Side-chain changes in a minibinder against a bacterial DUF779 protein

The starting design is a 74-residue minibinder that lays two helices against a bacterial DUF779 domain-containing protein. None of these binders has been made or tested, so the structures and outcomes alike are computed predictions.

Target sequence: MDLRFTDRARTLLAEIRAENPSDTLVILVGGGCCENTAPILMKNFRVGRGDRLMGEAEGVGVYASTDVYPLIEGTPSVIDVTDGAGAGSFSLEVRRGVRLTLRPFRGSPAP

Starting binder: SHPFRNMMGELRFLVSPFLKNGGSEEVLEMLLDMVSYLQYRAEELFEKGEMSKKEFKKHMKALKEIRSKLENFN

Modelled complex:
């Protein structure tokens, strides 16, 4: 799958990983409700045989279930970060006032 | 959009694979903490008049069911 990360996303993941050096970080795709299916950053969550690797940055794997992966695998995508995300989510970065996003990529090279 | 409903969706999304794949006692405790947080948050929204009585009862019932499944996990 063609999955890219913005510089801001890479920096955020590196910082969170540095704060949690004995933990394994994973990003899970497919949760939430309504139109908010943003990636969820968790620590020590076990991925199974039904989970497909979408990509990796800063030692953090991004996974989708076998039900979700075929729906997104054909669309080049970018993990990015937005400000002011006070929206309710259990994702680890939310405590910093930011939110990880997954969006379609079109035509722009990754930084 | 609906911050509380989003978190309920995330909890369900995380609980399902945990029950299927297993996980550590640390992860189980984290999921139970999420249940407790959402029960607290639902109570707070209800007291503020930002959640109807019908919605409050529905969410509290769902959270009790999720807690039961997690507590019965061995």
């Amino acid at each position: 799958m063609d999955l890219r990360f913005t510089d801001r996303a890479r920096t955020l993941l590196a910082e969170i990983r540095a704060e949690n050096p004995s933990d394994t970080l994973v990003i899970l795709v497919g949760g939430g409700c309504c139109e908010n299916t943003a990636p969820i950053l968790m620590k020590n969550f076990r991925v199974g045989r039904g989970d497909r690797l979408m990509g990796e940055a800063e030692g953090v794997g991004v996974y989708a279930s076998t039900d979700v992966y075929p729906l997104i695998e054909g669309t080049p995508s970018v993990i990015d970060v937005t400000d002011g995300a006070g929206a309710g989510s259990f994702s680890l970065e939310v405590r910093r006032g930011v939110r990880l996003t997954l969006r379609p990529f079109r035509g722009s090279p990754a930084p | 959009s609906h911050p509380f409903r989003n978190m309920m969706g995330e909890l369900r999304f995380l609980v399902s694979p945990f029950l299927k794949n297993g996980g550590s006692e640390e992860v189980l405790e984290m999921l139970l903490d999420m249940v407790s947080y959402l029960q607290y948050r639902a109570e707070e929204l209800f007291e503020k008049g930002e959640m109807s009585k019908k919605e409050f009862k529905k969410h509290m019932k769902a959270l009790k069911e999720i807690r039961s499944k997690l507590e019965n996990f061995n």

The binder's first helix runs from the target's loop at Gly88 to Phe90, across the strands carrying Leu28, Ile40 and Met42, to the loop around Phe45 and Arg46. The second helix rests on the target's Phe90, Met42, Asn44 and Phe45. All substitutions are in the binder, and each variant is built on the current lead, meaning the best design so far.

The first variant is Y37V, in the second helix, where Tyr37 packs against the target's Phe90. Its predicted binding resembles that of the starting design, which remains the lead. Valine still reaches Phe90, so a small hydrophobic group seems to serve as well as an aromatic ring.

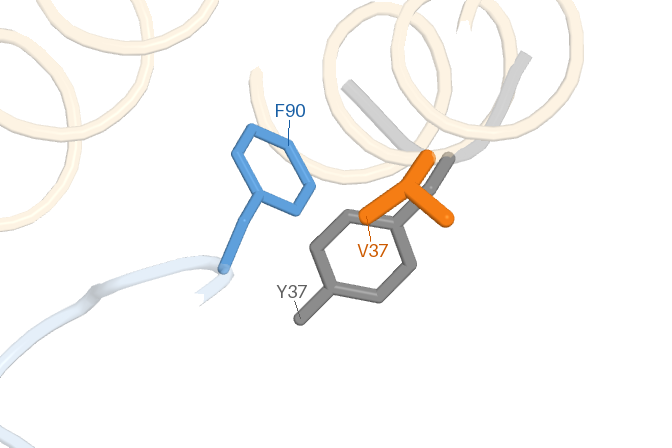
Y37V beside the target's Phe90, with the old side chain in gray, the new one in orange and target residues in blue. In every panel, a dashed line is a polar contact in that particular model; only those that persist from model to model count as bonds in the text.

Next come M7S and K20R, both in the first helix. Met7 lies against the target's Gly88, Ser89 and Phe90, while Lys20 has no steady partner. For this variant, the modelled interface binds better, and both substitutions are carried forward. Ser7 still touches Phe90 and hydrogen-bonds to Gly88, including backbone to backbone. Arg20 forms a salt bridge with the target's Asp51. The binder's Asn21 also picks up Asp51 and Val47, and its Pro3 meets Ala87. A closer fit at either end of the helix could explain the gain, but the two substitutions cannot be credited separately.

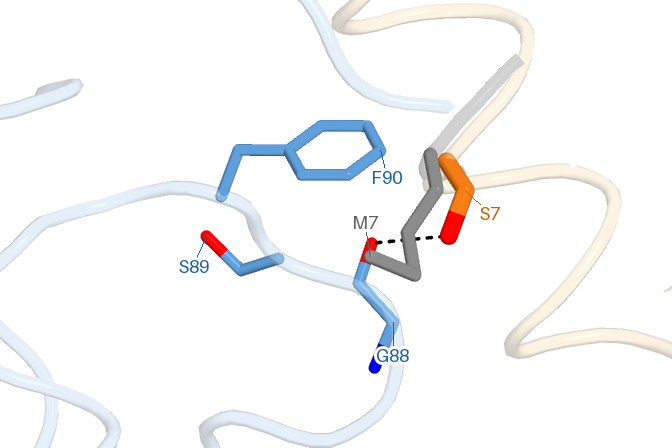
M7S with the target's Gly88, Ser89 and Phe90.

F13T and N21G are tried together. Phe13 covers the target's Leu28, Val29, Gly30, Gly31 and Ile40, while Asn21 packs against Arg46 and Val47 and hydrogen-bonds to the Arg46 backbone and Asp51. The double mutant should bind far less avidly than the current lead. Thr13 keeps only Gly30 and Ile40, and Gly21 merely grazes Gly48 and Arg49. Hydrophobic coverage and hydrogen bonds disappear together, so either loss could be responsible.

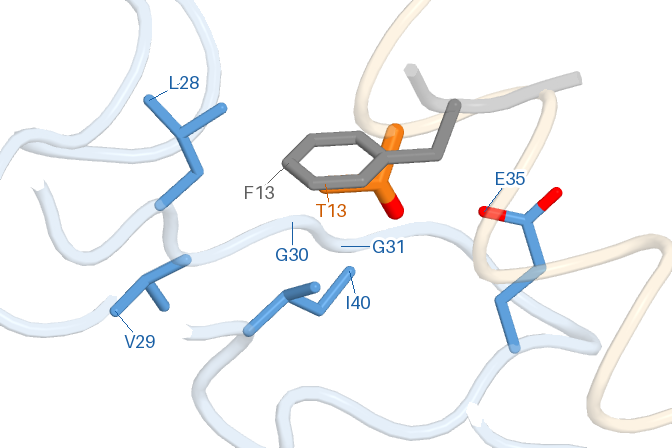
F13T with the target's Leu28 to Gly31 and Ile40.

N6T replaces an asparagine that hydrogen-bonds to the backbones of the target's Cys33 and Gly88. In the prediction, this variant seems to bind about as strongly as the current lead. Thr6 simply rests on Gly88, and the binder's Ser7 loses its backbone-to-backbone bond. These bonds may be worth little because water can satisfy the same groups.

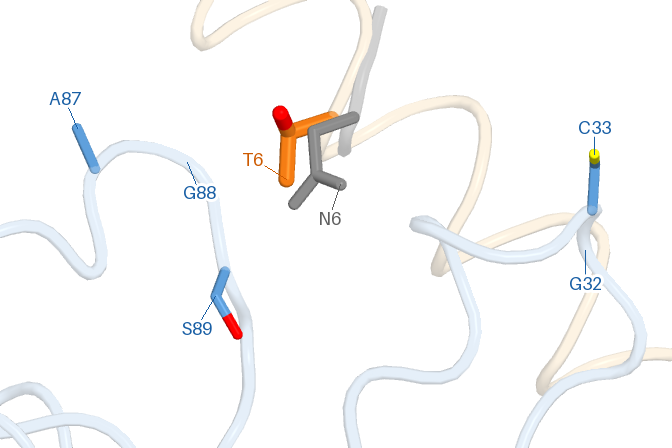
N6T with the target's Cys33, Ala87, Gly88 and Ser89.

F13N puts a polar amide in place of the ring spanning the target's Leu28 to Gly31 and Ile40. The substitution is predicted to be neutral for binding, and the lead stands. Asn13 touches Gly30 and hydrogen-bonds to the backbones of Gly31 and Asn36. Either these bonds make up for the lost packing, or the ring contributes little in the first place.

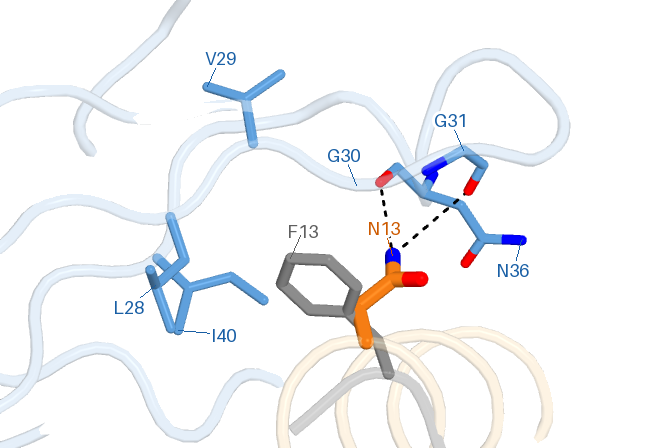
F13N with the target's Leu28 to Gly31, Asn36 and Ile40.

F13A cuts that same ring back to a methyl group. Relative to the current lead, computed binding is essentially unchanged. Ala13 touches only the target's Gly30 and adds no hydrogen bonds, which suggests the ring is dispensable despite the area it covers. It also makes N21G the likelier cause of the F13T/N21G loss, though threonine has not been tried alone.

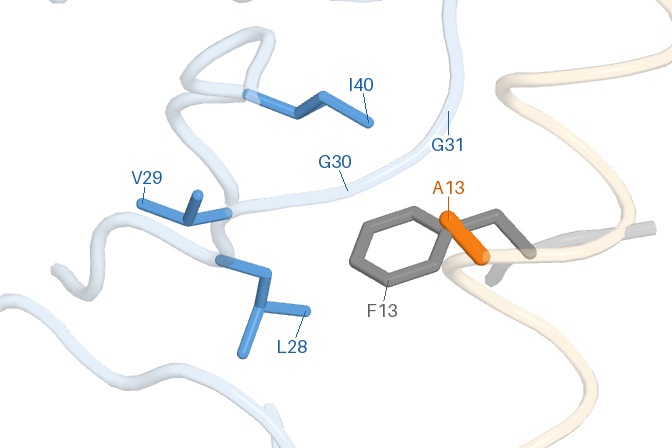
F13A with the target's Leu28 to Gly31 and Ile40.

N6K returns to the asparagine that bonds to the target's Cys33 and Gly88 backbones. Predicted binding by this variant is on a par with the current lead, so Asn6 stays. Lys6 forms a salt bridge with the target's Glu35, bonds to the Ala85 and Ala87 backbones, and lies along Gly88 and Ser89. The position appears to accept quite different polar side chains without rewarding extra contacts.

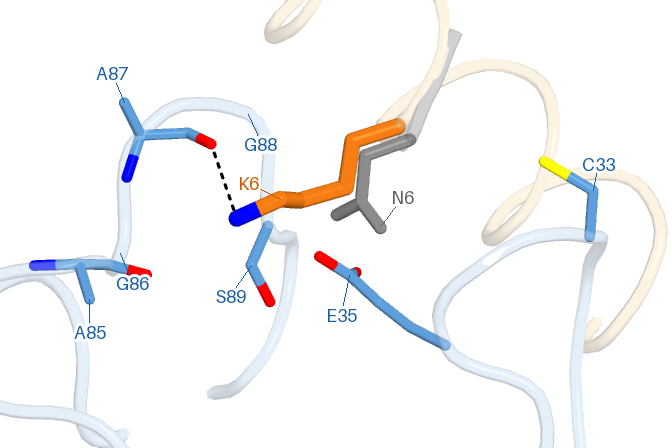
N6K with the target's Cys33, Glu35 and Ala85 to Ser89.

R5V and M34F alter one residue in each helix. Arg5 leans on the target's Cys33, and Met34 on Phe90. For this variant, the interface is predicted to bind much worse. Val5 has no lasting contact, while Phe34 spreads over Gly88, Ser89 and Phe90. The binder's Pro3 loses Ala87, and its Asn6 loses its bonds to Cys33 and Gly88. The rigid ring may disturb how the first helix meets this loop, but the loss of Arg5 could matter too.

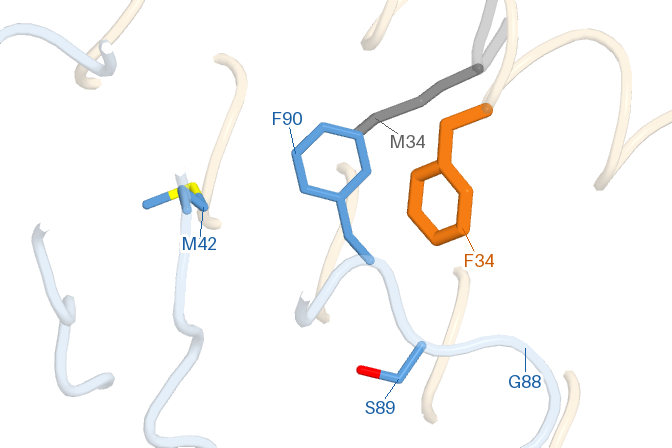
M34F with the target's Met42, Gly88, Ser89 and Phe90.

N21R lengthens and charges the residue that bonds to the target's Arg46 backbone and Asp51 and packs on Arg46 and Val47. This mutant should bind less avidly than the current lead. Arg21 bonds to Arg46 through its own backbone and forms a salt bridge with Asp51, but the binder's Arg20 loses that same partner. The arginines probably compete for one carboxylate, while the asparagine's close fit is given up.

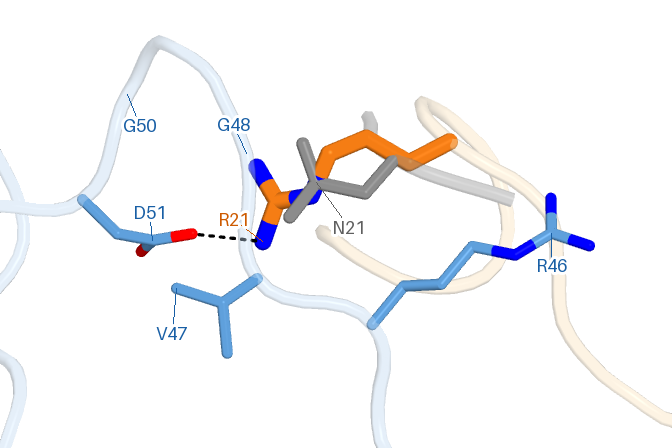
N21R with the target's Arg46, Val47, Gly48 and Asp51.

G23E sits in the loop between the binder's helices, where Gly23 only brushes the target's Arg46. In the model, this variant seems to bind less strongly than the current lead. Glu23 also just skims Arg46, forming no salt bridge. The contacts do not explain the drop, although glycine may allow a turn that glutamate finds harder to adopt.

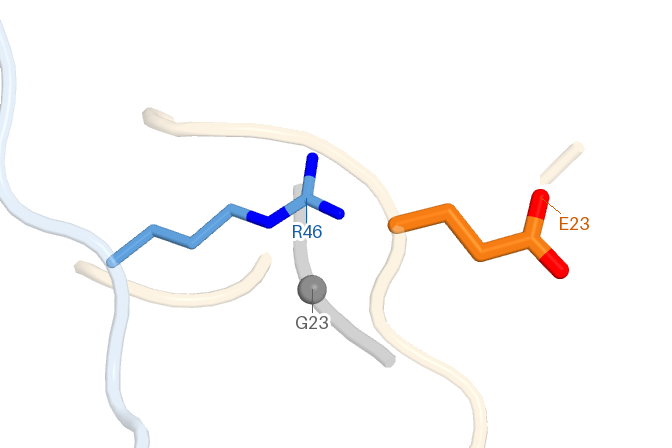
G23E near the target's Arg46.

E10F changes a first-helix glutamate that packs against the target's Ile40 and Ser89, hydrogen-bonds to Ser89 and the Phe90 backbone, and forms a salt bridge with Arg99. The substitution is predicted to be highly unfavorable for binding. No reliable bound arrangement emerges, so new contacts cannot be described. A phenyl ring can supply neither the charge nor the hydrogen bonds, which is the likely problem.

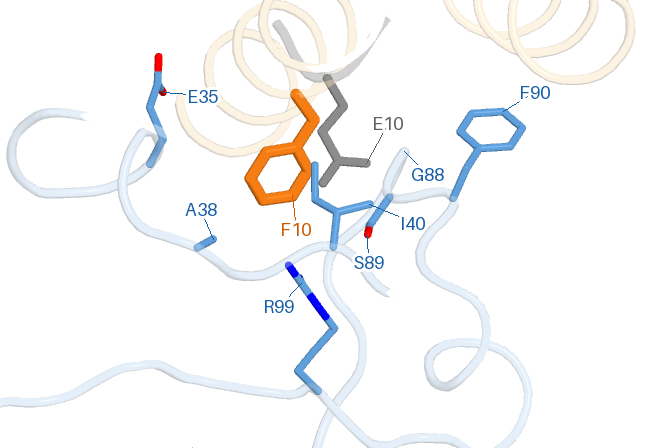
E10F with the target's Ile40, Ser89, Phe90 and Arg99.

E10W replaces that same partner of the target's Ser89, Phe90 and Arg99, and comes with S24N at a loop serine that has no regular contact. Relative to the current lead, predicted binding deteriorates sharply. Trp10 packs against the target's Leu28, Val29, Gly31, Gly32, Pro39 and Ile40, while Asn24 hardly reaches Asn44. S24N is not isolated, but the result fits the idea that extra packing cannot replace the glutamate's polar interactions.

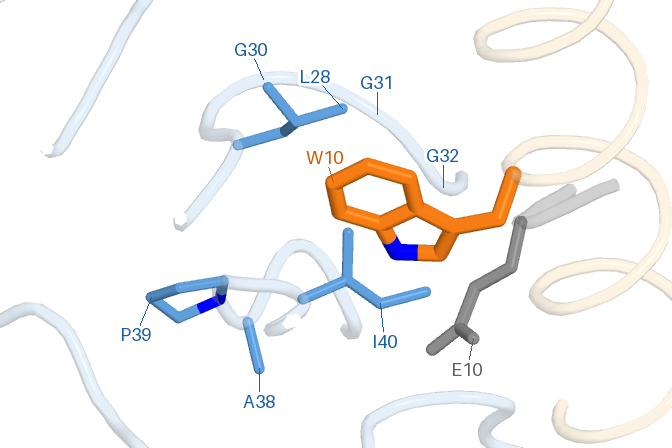
E10W with the target's Leu28, Gly31, Gly32, Pro39 and Ile40.

E10N offers a shorter, neutral amide in place of the carboxylate that pairs with the target's Arg99. Computed binding by this variant trails the current lead by a wide margin. Asn10 still touches Ile40 and hydrogen-bonds to Ser89 and the Phe90 backbone, but the salt bridge is gone. That loss points to the negative charge, delivered at glutamate's reach, as what this site needs.

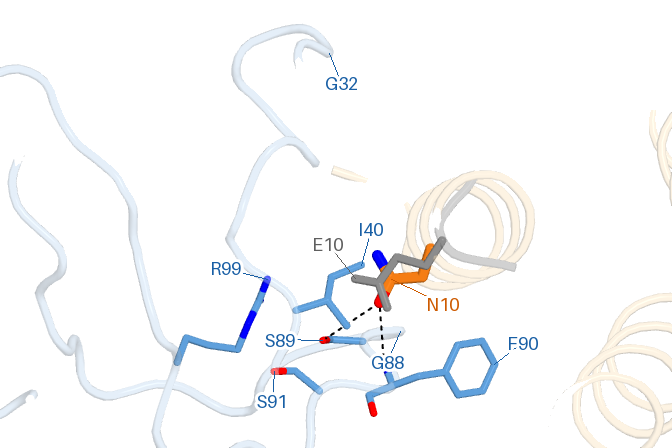
E10N with the target's Ile40, Ser89, Phe90 and Arg99.

N21H is combined with L38A. Asn21 engages the target's Arg46, Val47 and Asp51, and Leu38 in the second helix packs against Phe90. For this variant, the modelled interface binds worse. His21 keeps a bond to Asp51 and a bond from its own backbone to Arg46, and packs on Arg46 and Gly48, while Ala38 falls out of contact. A poorer fit at position 21, less cover on Phe90, or both could be at work.

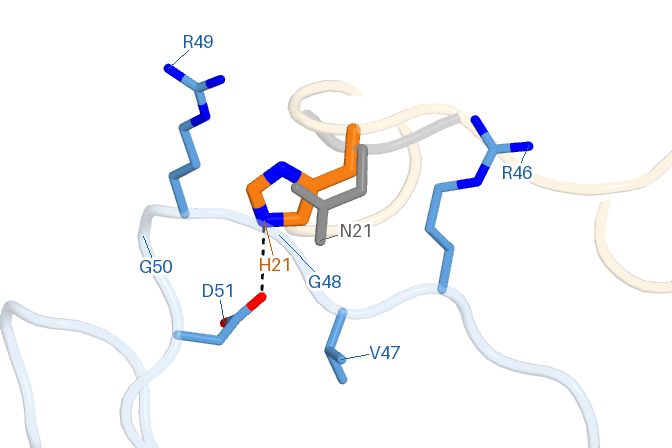
N21H with the target's Arg46, Val47, Gly48 and Asp51.

P17M replaces a proline in the first helix that touches the target's Phe45. This mutant should bind more avidly than the current lead, and it takes over that role. Met17 keeps Phe45 and extends to Leu28 and Val47, although the binder's Asn21 gives up Val47. The longer, flexible side chain probably fills this hydrophobic patch better. Removing proline also restores a backbone NH, which may steady the helix.

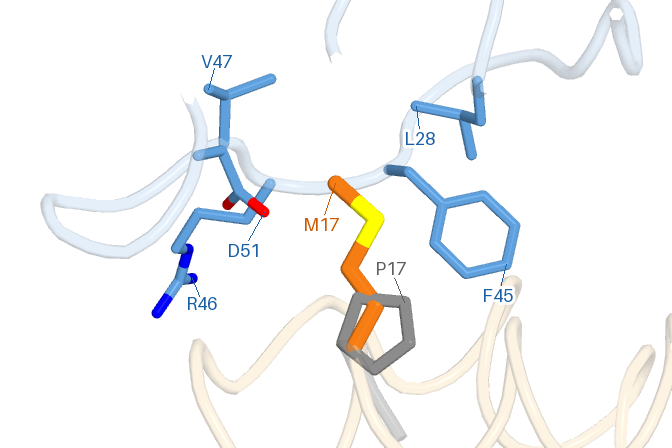
P17M with the target's Leu28, Phe45 and Val47.

M30L changes a second-helix methionine resting on the target's Met42 and Phe45. The variant seems, by prediction, to bind about as strongly as the current lead, so Met30 is retained. Leu30 makes only glancing contact with Met42, but the binder's neighboring Leu31 now meets Phe45, which may compensate.

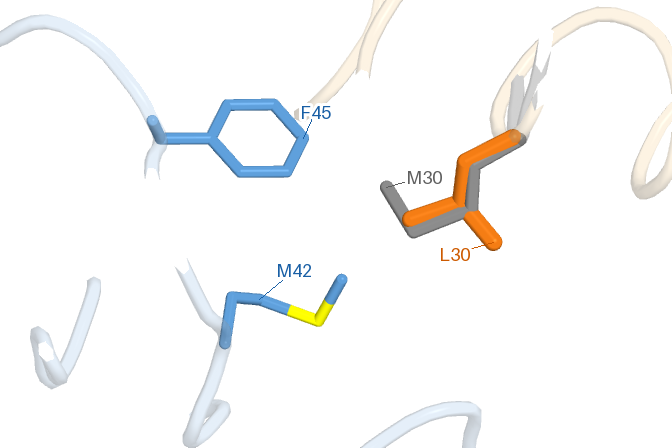
M30L with the target's Met42 and Phe45.

S7K and M17F revisit two first-helix positions. Ser7 bonds to the target's Gly88 and touches Phe90, while Met17 covers Leu28, Phe45 and Val47. Together they are predicted to be neutral for binding, and neither is adopted. Lys7 bonds to the Ala87 backbone and lies along Gly88 to Phe90. Phe17 covers the methionine's patch and also touches Asp51. Unless opposing effects cancel, position 7 need not be small, and position 17 accepts another large hydrophobic residue.

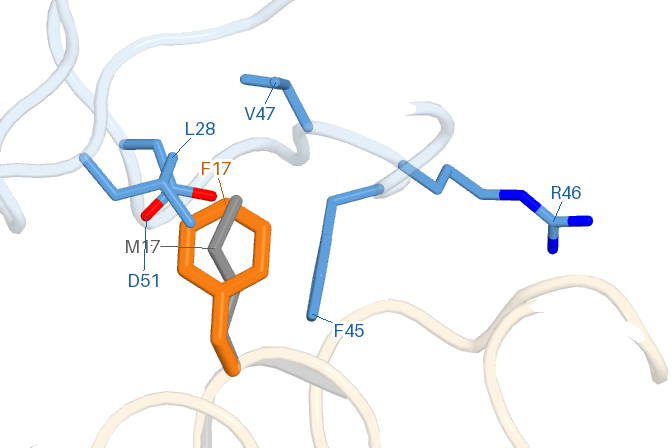
M17F with the target's Leu28, Phe45, Val47 and Asp51.

F13L is paired with N21P. In the current lead, Phe13 lies over the target's Leu28 to Gly31, and Asn21 bonds to Arg46 and Asp51. Relative to that lead, computed binding falls steeply. Leu13 touches only Gly30, and Pro21 has no stable contact with the target. Since alanine is tolerated at position 13, the proline is the stronger suspect. It has no backbone NH and no polar side chain with which to replace the asparagine's bonds.

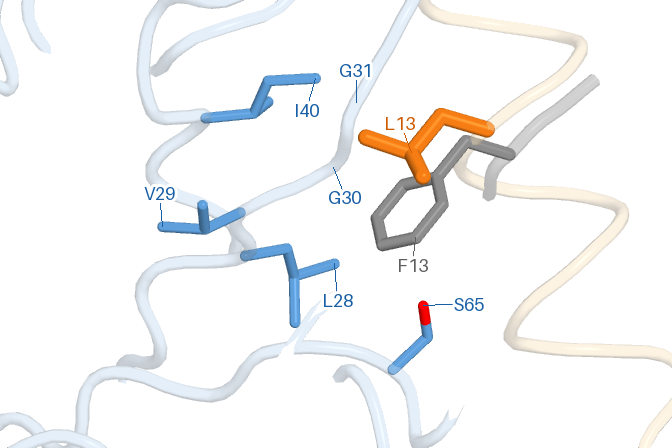
F13L with the target's Leu28 to Gly31 and Ile40.

L14Q and E26L swap polarity in opposite directions. Leu14 packs against the target's Met42 and Phe45, while Glu26 sits near the like charge of the target's Asp23. Predicted binding by this variant lags far behind the current lead, and the model finds no dependable pose. Putting an amide against a hydrophobic patch could outweigh any relief of charge repulsion, but neither substitution is tried alone.

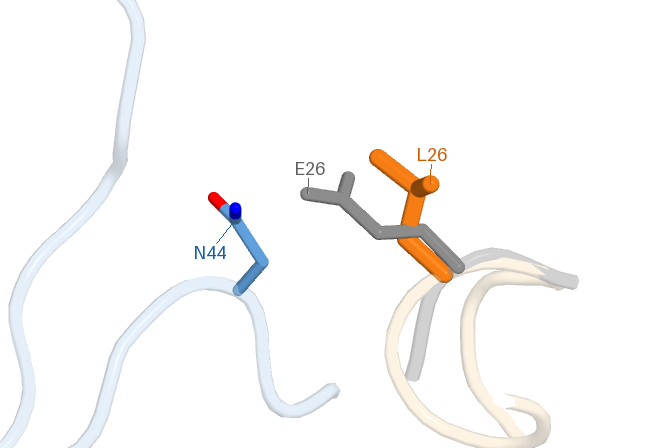
E26L near the target's Asn44, with the variant laid onto the earlier design's pose.

The best design overall carries M7S, P17M and K20R. It is predicted to bind far better than the starting design, and its interface is modelled with confidence.

Final binder: SHPFRNSMGELRFLVSMFLRNGGSEEVLEMLLDMVSYLQYRAEELFEKGEMSKKEFKKHMKALKEIRSKLENFN

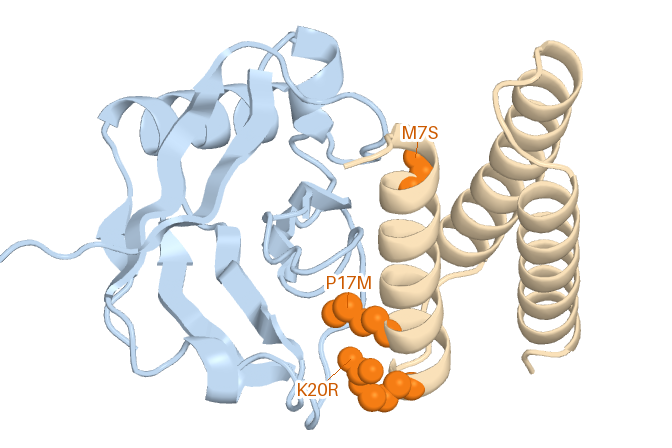
The final complex, with the target in pale blue, the binder in pale orange and the side chains that differ from the start as orange spheres.

The predictions favor two polar anchors on the binder's first helix, with hydrophobic packing between them. One is Glu10, facing the target's Arg99, Ser89 and Phe90 backbone. The other is Asn21, bonding to the target's Arg46 and Asp51, with Arg20 alongside to pair with Asp51. Between them, position 17 does best with a large hydrophobic side chain such as methionine over the target's Leu28, Phe45 and Val47. On evidence from paired substitutions only, it also looks safest to keep the binder's Leu14 against Met42 and Phe45, and its Met34 and Leu38 against Phe90.

Binder positions 6, 13, 30 and 37, and probably 7, leave room for variation. The predictions argue against neutral or aromatic residues at position 10, against replacing Asn21, particularly with an arginine that competes with Arg20, and against glutamate in place of the loop's Gly23.